# Shaping a minibinder against a MoaD/ThiS family protein

The target was a MoaD/ThiS family protein from a Spirochaetota bacterium.

Target sequence: MQDLIKVYIELCGLSGYFSGETRISIRVSRNLASAVQEIRDLLQEKQIKTPYIMYVNDIFVQKISLDEGCTVSKGDVFKIMPVFSGG

Starting binder sequence: SMLQEIANLLAEFERMLKDPKTTAGELKKIALKTYKKQVKYLKKEGDEALLNLLENTFAAYMGDAEKAPTKENFKNIYLFKDMMLFLIQMAAQ

The two are predicted to dock like this:
Amino acid sequence: MQDLIKVYIELCGLSGYFSGETRISIRVSRNLASAVQEIRDLLQEKQIKTPYIMYVNDIFVQKISLDEGCTVSKGDVFKIMPVFSGG
Amino acid sequence: SMLQEIANLLAEFERMLKDPKTTAGELKKIALKTYKKQVKYLKKEGDEALLNLLENTFAAYMGDAEKAPTKENFKNIYLFKDMMLFLIQMAAQ
Repeated sequence: MQDLIKVYIELCGLSGYFSGETRISIRVSRNLASAVQEIRDLLQEKQIKTPYIMYVNDIFVQKISLDEGCTVSKGDVFKIMPVFSGG
Repeated sequence: SMLQEIANLLAEFERMLKDPKTTAGELKKIALKTYKKQVKYLKKEGDEALLNLLENTFAAYMGDAEKAPTKENFKNIYLFKDMMLFLIQMAAQ
């Protein structure tokens, strides 16, 4: 049986996709790489098409070696920050 | 080097965010100083894609921080700039 872990998603300028909430909670897999993908899938389900950067506890996700089996802790914060490349 | 100067400015920016005595004016100053160094570096390197990303995204988040000069809004600027330094360093490899 897999235990799901309660985490928070902090939304920067994306609250309209989540009924005006700037911080929501969800339950994700314990494996960090899986959790990141589950959050990306949620954002895709909400049809968020703007490019964004994800941070896990203020660490830019690309700095984290997701293939090293890192785990999620209860209360971890996944911050979603839109970026703009002109146009 | 310019990259080391940018890294030093970001370390100072992070320290200032954690210091309860830091004012919003001081945070705006370090955010602008860091931005100007990153712009200068990217113009020198001719990296138009990263320069465009930097300028457009900084304008949006600095605009938010000017309307509401909170630690959270300046922290978002710091986080964006830290990601930009990572991308700049990867492009330099």

Every structure and outcome described here was computed, and none rests on a binding measurement.

## Helix 4 across the target's Tyr55 and Phe60

The first variant, L79E, was predicted to bind far worse than the starting design. Leu79, in the binder's helix 4, had rested against the target's Tyr55, Asp58, Lys79 and Met81. Glutamate kept the backbone hydrogen bond to Tyr55 and formed a salt bridge with the target's Lys79, but brought negative charge close to Asp58. That repulsion and the cost of partly burying a carboxylate probably outweighed the new bridge.

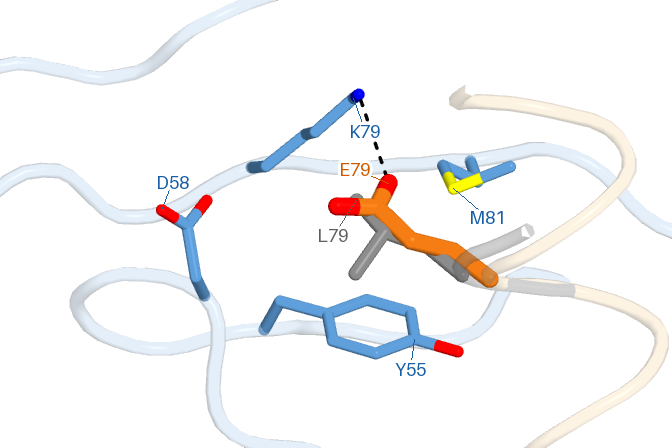
L79E beside the target's Tyr55, Asp58, Lys79 and Met81, with the old side chain in gray, the new one in orange and target residues in blue. The close-ups each come from a single predicted structure, whose polar contacts are dashed; some don't hold up in repeat predictions, and the text doesn't count them.

With Y61R, D82N, M83R and F86I together, computed binding fell steeply. In the parent sequence, the binder's Tyr61 in helix 3 had touched the target's Met81 and hydrogen-bonded to the backbone of Pro82. Along helix 4, Asp82 had paired with the target's Lys63, Met83 had met Ile53 and Phe60, and Phe86 had covered Phe60, Gln62 and Lys63. The variant could not be placed reliably on the target, and no single edit could be blamed.

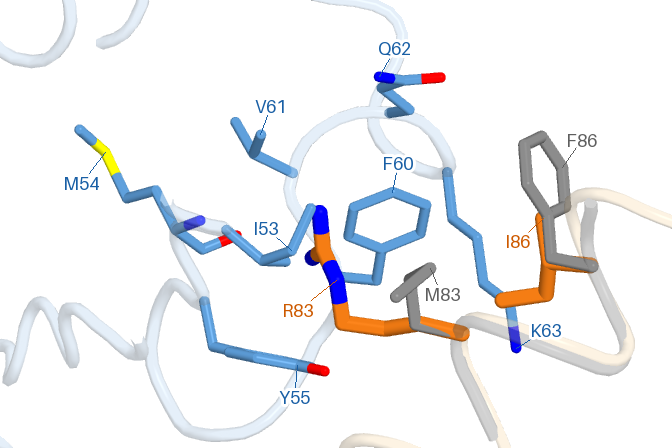
M83R and F86I, overlaid on the parent's pose, near the target's Ile53, Tyr55, Phe60, Gln62 and Lys63.

## Around the target's Val83 and Phe84

T57I was predicted to be strongly deleterious. The binder's Thr57, in helix 3, had nestled against the target's Val83 and Phe84 and hydrogen-bonded to the Phe84 backbone. Isoleucine kept only the Val83 contact, and binder residues 56, 79 and 80 lost contacts too. Both side chains are beta-branched, but isoleucine is larger and has no hydroxyl, suggesting that this site needed a compact hydrogen-bonding group.

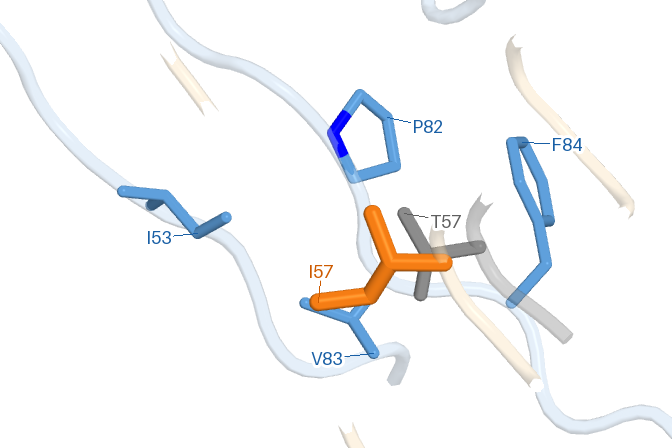
T57I with the target's Ile53, Pro82, Val83 and Phe84.

F80N was predicted to destabilize the complex severely. Phe80, in the binder's helix 4, had leaned on the target's Val83, and with asparagine there the binding arrangement became too uncertain to read. A small amide is a poor substitute for an aromatic ring beside valine, and the ring may also have supported the binder's own fold.

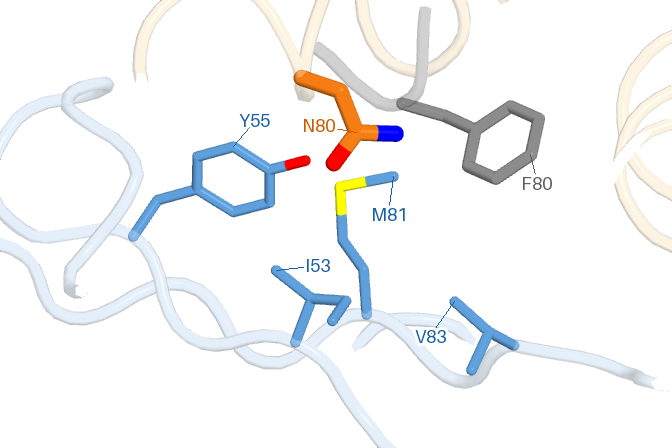
F80N, overlaid on the parent's pose, near the target's Ile53, Tyr55, Met81 and Val83.

Computed binding went down with L53W. Leu53, in the binder's helix 3, had touched the target's Val83, whereas tryptophan also reached Pro51, Phe84 and Ser85. The wider contact does not explain the loss, though a bulky, rigid ring may have been awkward to accommodate along this loop.

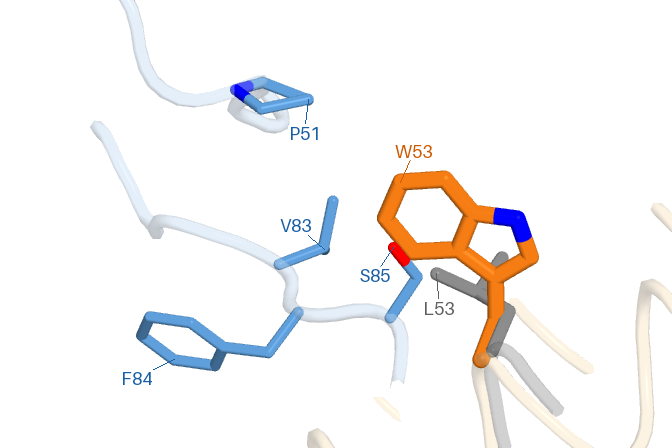
L53W against the target's Pro51, Val83, Phe84 and Ser85.

## The Phe60 patch and the binder's helix 2

M83A was predicted to bind better. The binder's Met83 had contacted the target's Ile53 and Phe60, and alanine retained only Phe60. Elsewhere, however, the binder's Phe80 gained a backbone hydrogen bond to the target's Tyr55, and Leu87 came against Phe60. Removing the long side chain seemingly let helix 4 settle more snugly. This variant became the parent sequence.

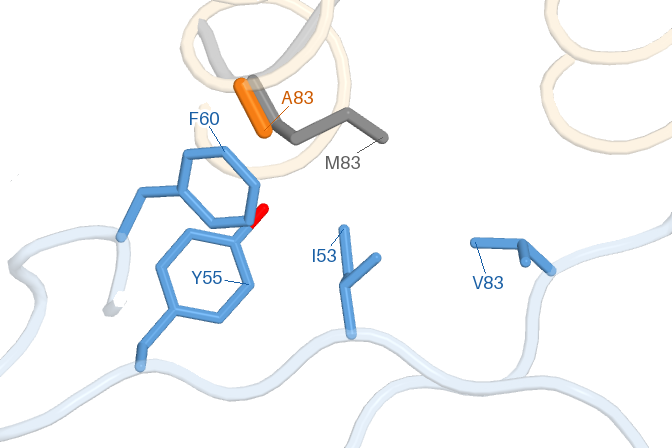
M83A with the target's Ile53, Tyr55, Phe60 and Val83.

K29A, in the binder's helix 2, was predicted to be neutral. Neither lysine nor alanine made lasting contact with the target, which fits the lack of effect. The edit was not kept.

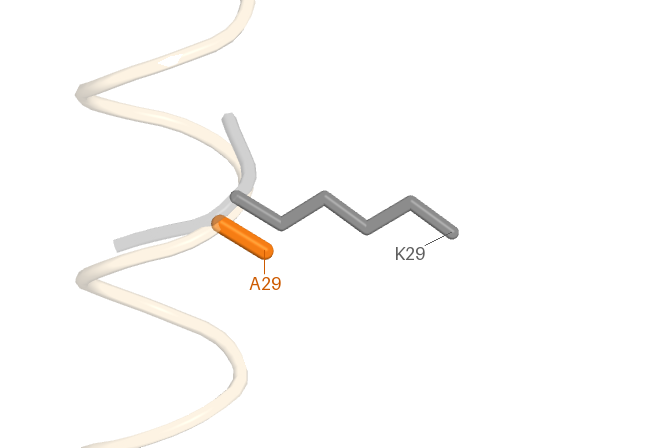
K29A, with no target residue near enough to be drawn.

L87I left computed binding essentially unchanged. At this helix 4 position, isoleucine met the target's Phe60 just as leucine had, so the aromatic ring appeared to accept either branching pattern. The parent sequence kept Leu87.

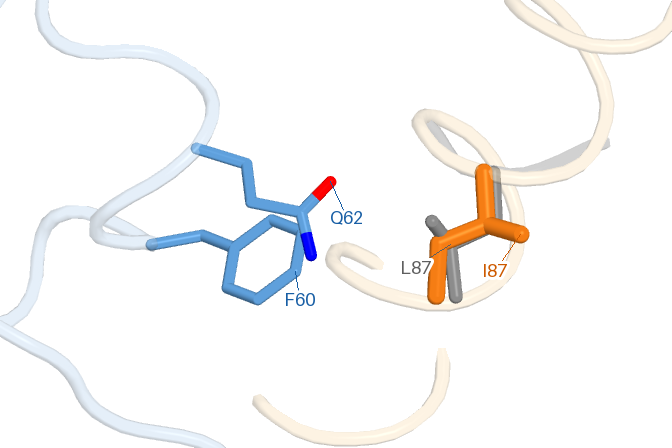
L87I beside the target's Phe60 and Gln62.

## Helices 3 and 4 along the target's Lys79 to Gly86

L53A was predicted to be deleterious. In this parent sequence, the binder's Leu53 lay against the target's Val83 and Ser85, while alanine only grazed Val83 and Phe84. The binder's Thr57 and Phe80 also lost Val83, and new contacts with the target's Ile53 and Gly86 did not compensate. Since tryptophan had also fared worse, a medium-sized hydrophobic side chain seemed the best fit.

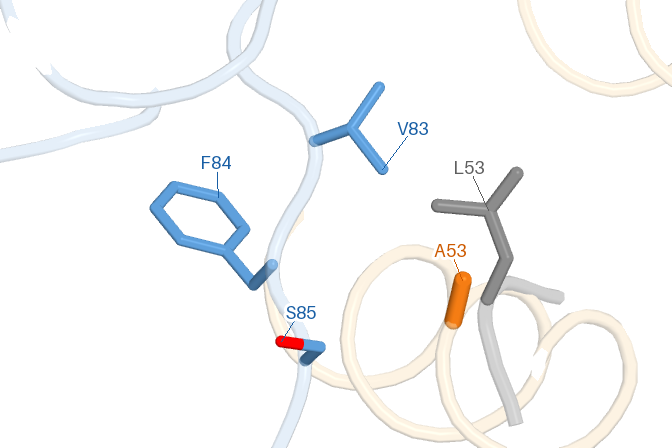
L53A near the target's Val83, Phe84 and Ser85.

The Y61I variant was predicted to bind worse. The binder's Tyr61 had reached the target's Cys12 and Met81 and hydrogen-bonded to the Pro82 backbone. Isoleucine held no persistent contact, and the binder's Phe80 shifted from the target's Val83 toward Ile53 and Met81. The shorter side chain presumably lacked both the reach and the hydroxyl that made tyrosine useful.

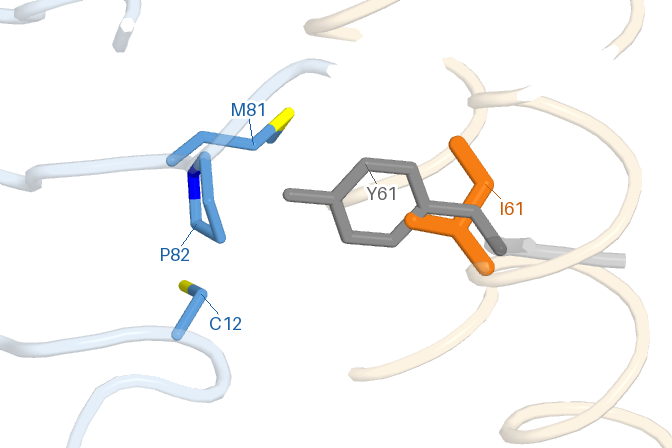
Y61I with the target's Cys12, Met81 and Pro82.

Combining D47N, L53E, N56S and L79K lowered computed binding sharply. Binder residue 47, in a loop, stayed clear of the target. Glu53 kept the target's Val83 but lost Ser85, and Ser56 kept Phe84 but lost asparagine's hydrogen bond to the Gly86 backbone. The binder's new Lys79 paired with the target's Asp58 while approaching the target's own Lys79, the mirror image of glutamate's problem. Charge between these opposite neighbors was a plausible liability, although the edits were not separated.

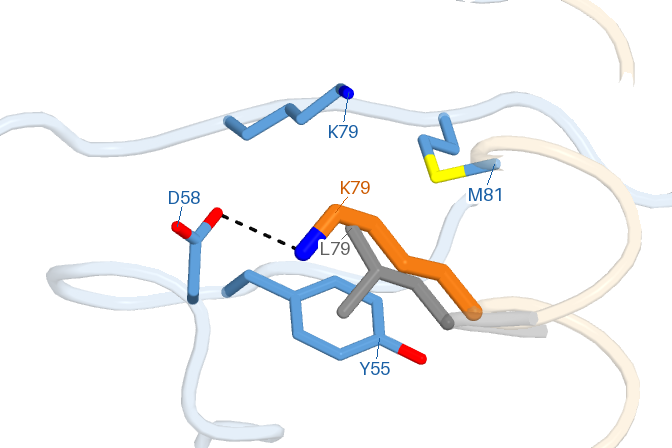
L79K among the target's Tyr55, Asp58, Lys79 and Met81.

A variant carrying L53V, K75R, N76Q and L79D was predicted to destabilize the complex greatly. Val53 only skimmed the target's loop, and Arg75 lost lysine's salt bridge to the target's Asp58. Gln76 added contact with the target's Cys12 but gave up asparagine's hydrogen bond to Lys79. Asp79 bridged to that lysine, yet sat near Asp58 and lost Met81. Any of these could have contributed, but every variant with a charge at binder position 79 had now fared badly.

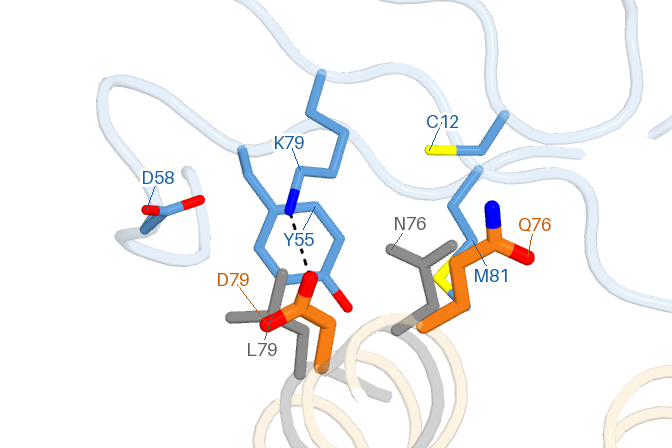
L79D and N76Q with the target's Cys12, Tyr55, Asp58, Lys79 and Met81.

## The rim of the interface and the surface beyond

F86E was predicted to destabilize the complex. The binder's Phe86 had spread over the target's Phe60, Gln62 and Lys63. Glutamate still touched Phe60 and Lys63, but lost Gln62 and formed no salt bridge with the lysine. This patch apparently favored a broad nonpolar surface over a complementary charge.

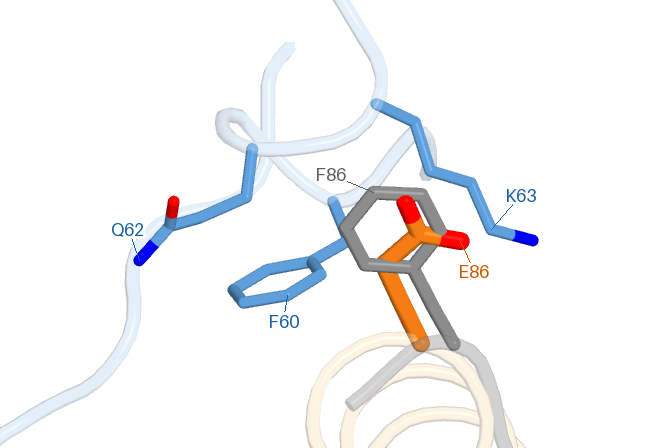
F86E against the target's Phe60, Gln62 and Lys63.

Together, K36D, K81S, I88M and M90E were predicted to be beneficial. Binder position 36 lay in helix 2 and the others in helix 4, and none engaged the target consistently before or after. Contacts therefore do not explain the gain. A more negative net charge or altered helix packing might have helped, but no edit could be credited alone. All four entered the parent sequence.

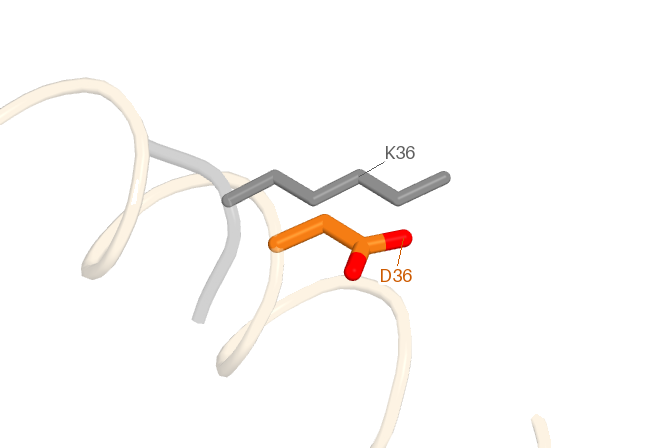
K36D, with no target residue within drawing range.

The combination of K21D, N56A, D64E and K71R was predicted to be neutral. Binder positions 21 and 71 remained out of contact. In helix 3, Ala56 kept asparagine's contact with the target's Phe84 and added Ser85, while Glu64 lost aspartate's contact with Leu14. These changes may have cancelled out or simply mattered little, and none was carried forward.

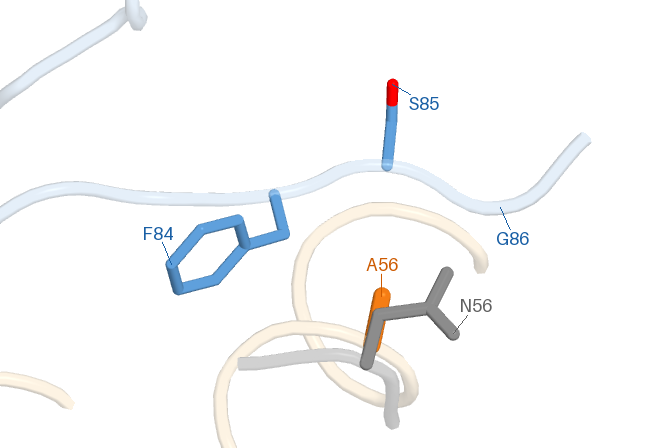
N56A beside the target's Phe84, Ser85 and Gly86.

## The target's Cys12 loop and Met81

Computed binding went up with N76Y. Asn76, in the binder's helix 4, had hydrogen-bonded to the target's Lys79 and touched Met81. Tyrosine gave up that bond, kept Met81 and extended onto Cys12 and Gly13. Glycine leaves its backbone exposed to a flat ring, and sulfur-containing side chains sit well against aromatics. That added packing probably outweighed the lost bond and a new proximity between the binder's Lys75 and the target's Lys79. The edit joined the parent sequence.

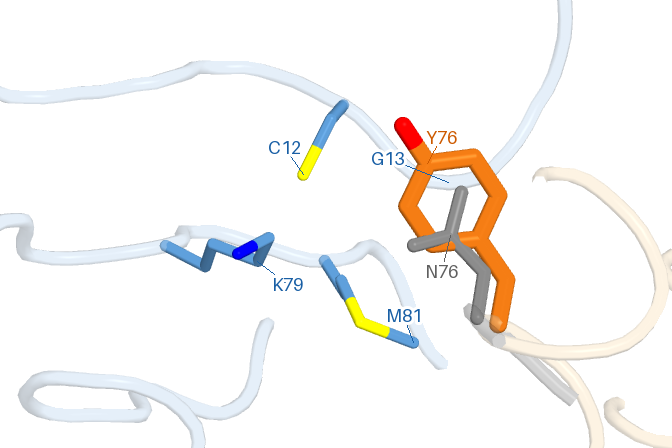
N76Y with the target's Cys12, Gly13, Lys79 and Met81.

The variant with Y76F, D82Q, F86P and L87I was predicted to bind worse. Phe76 preserved tyrosine's contacts, and Ile87 still met the target's Phe60. Gln82, however, lost the salt bridge to the target's Lys63, and Pro86 kept Phe60 but lost Gln62 and Lys63. Proline also tends to disrupt helices. Binder positions 82 and 86 were the likelier causes, although neither edit was tested alone.

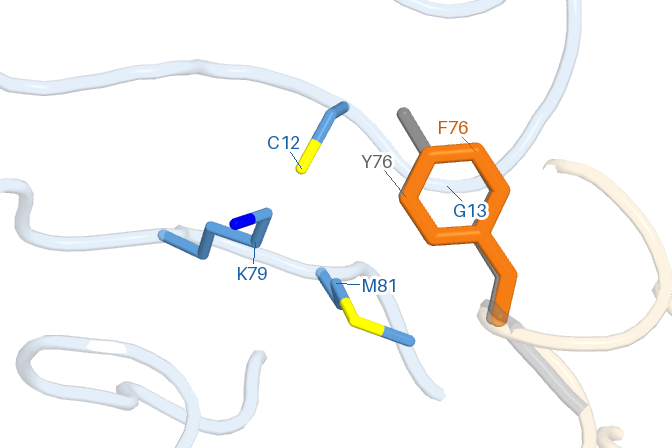
Y76F near the target's Cys12, Gly13, Lys79 and Met81.

Y61W was predicted to be deleterious. Tryptophan retained tyrosine's contacts with the target's Gly13, Leu14 and Met81 and its hydrogen bond to the Pro82 backbone, and added packing against Cys12 and Pro82. Nearby, though, the binder's Ala60 lost Leu14 and Tyr76 lost Gly13. Tyr76 gained a hydrogen bond to the target's Glu10, but the binder's Glu72 also approached that acid. The larger ring may have disturbed its neighbors, so Tyr61 stayed.

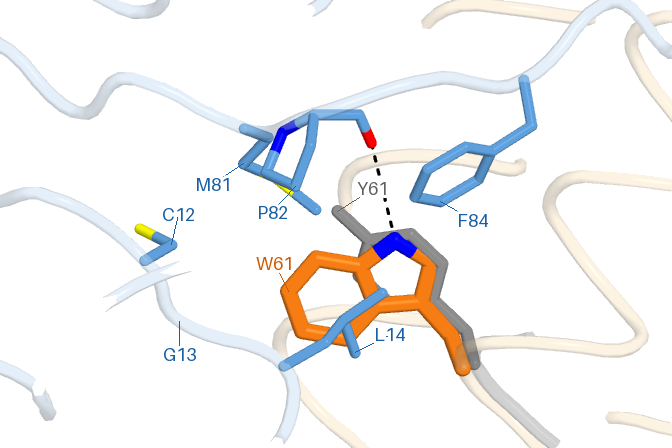
Y61W among the target's Cys12, Gly13, Leu14, Met81, Pro82 and Phe84.

## The whole interface

The best design carried K36D, N76Y, K81S, M83A, I88M and M90E. It was predicted to bind far better than the starting design, with a confidently modelled interface.

Final binder sequence: SMLQEIANLLAEFERMLKDPKTTAGELKKIALKTYDKQVKYLKKEGDEALLNLLENTFAAYMGDAEKAPTKENFKYIYLFSDAMLFLMQEAAQ

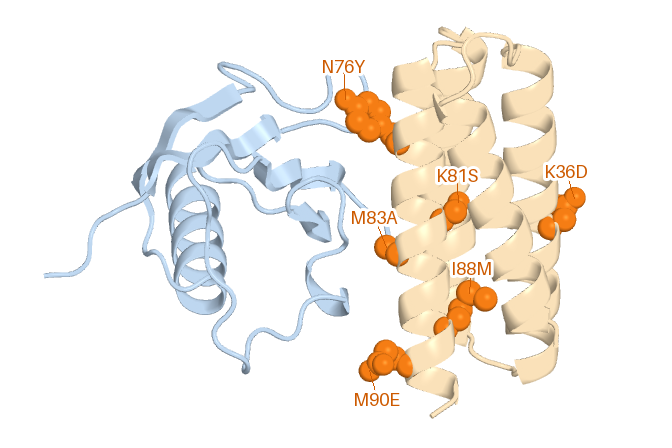
The final complex, with the target in pale blue, the binder in pale orange and side chains that differ from the start as orange spheres.

The predictions favored a largely hydrophobic face on helices 3 and 4, with well-placed hydrogen bonds to the target's backbone. On helix 3, they favored a medium-sized Leu53 against the target's Val83, a compact Thr57 bonding to Phe84, and Tyr61 reaching Pro82 and the loop around Gly13.

On helix 4, they favored an aromatic residue at 76 over the target's Cys12, Gly13 and Met81, an uncharged Leu79 against Tyr55, and Phe80 beside Val83. The target's Phe60 was best served by a small Ala83, a broad Phe86 and either leucine or isoleucine at 87. The binder's Lys75 and Asp82 supplied flanking salt bridges to the target's Asp58 and Lys63, though their value was never isolated.

The predictions argued against charge at binder positions 79 and 86, a small polar residue at 80, isoleucine at 57 or 61, alanine at 53, and tryptophan at 53 or 61. Extra bulk appeared to pay only where there was room for it without dislodging neighboring contacts.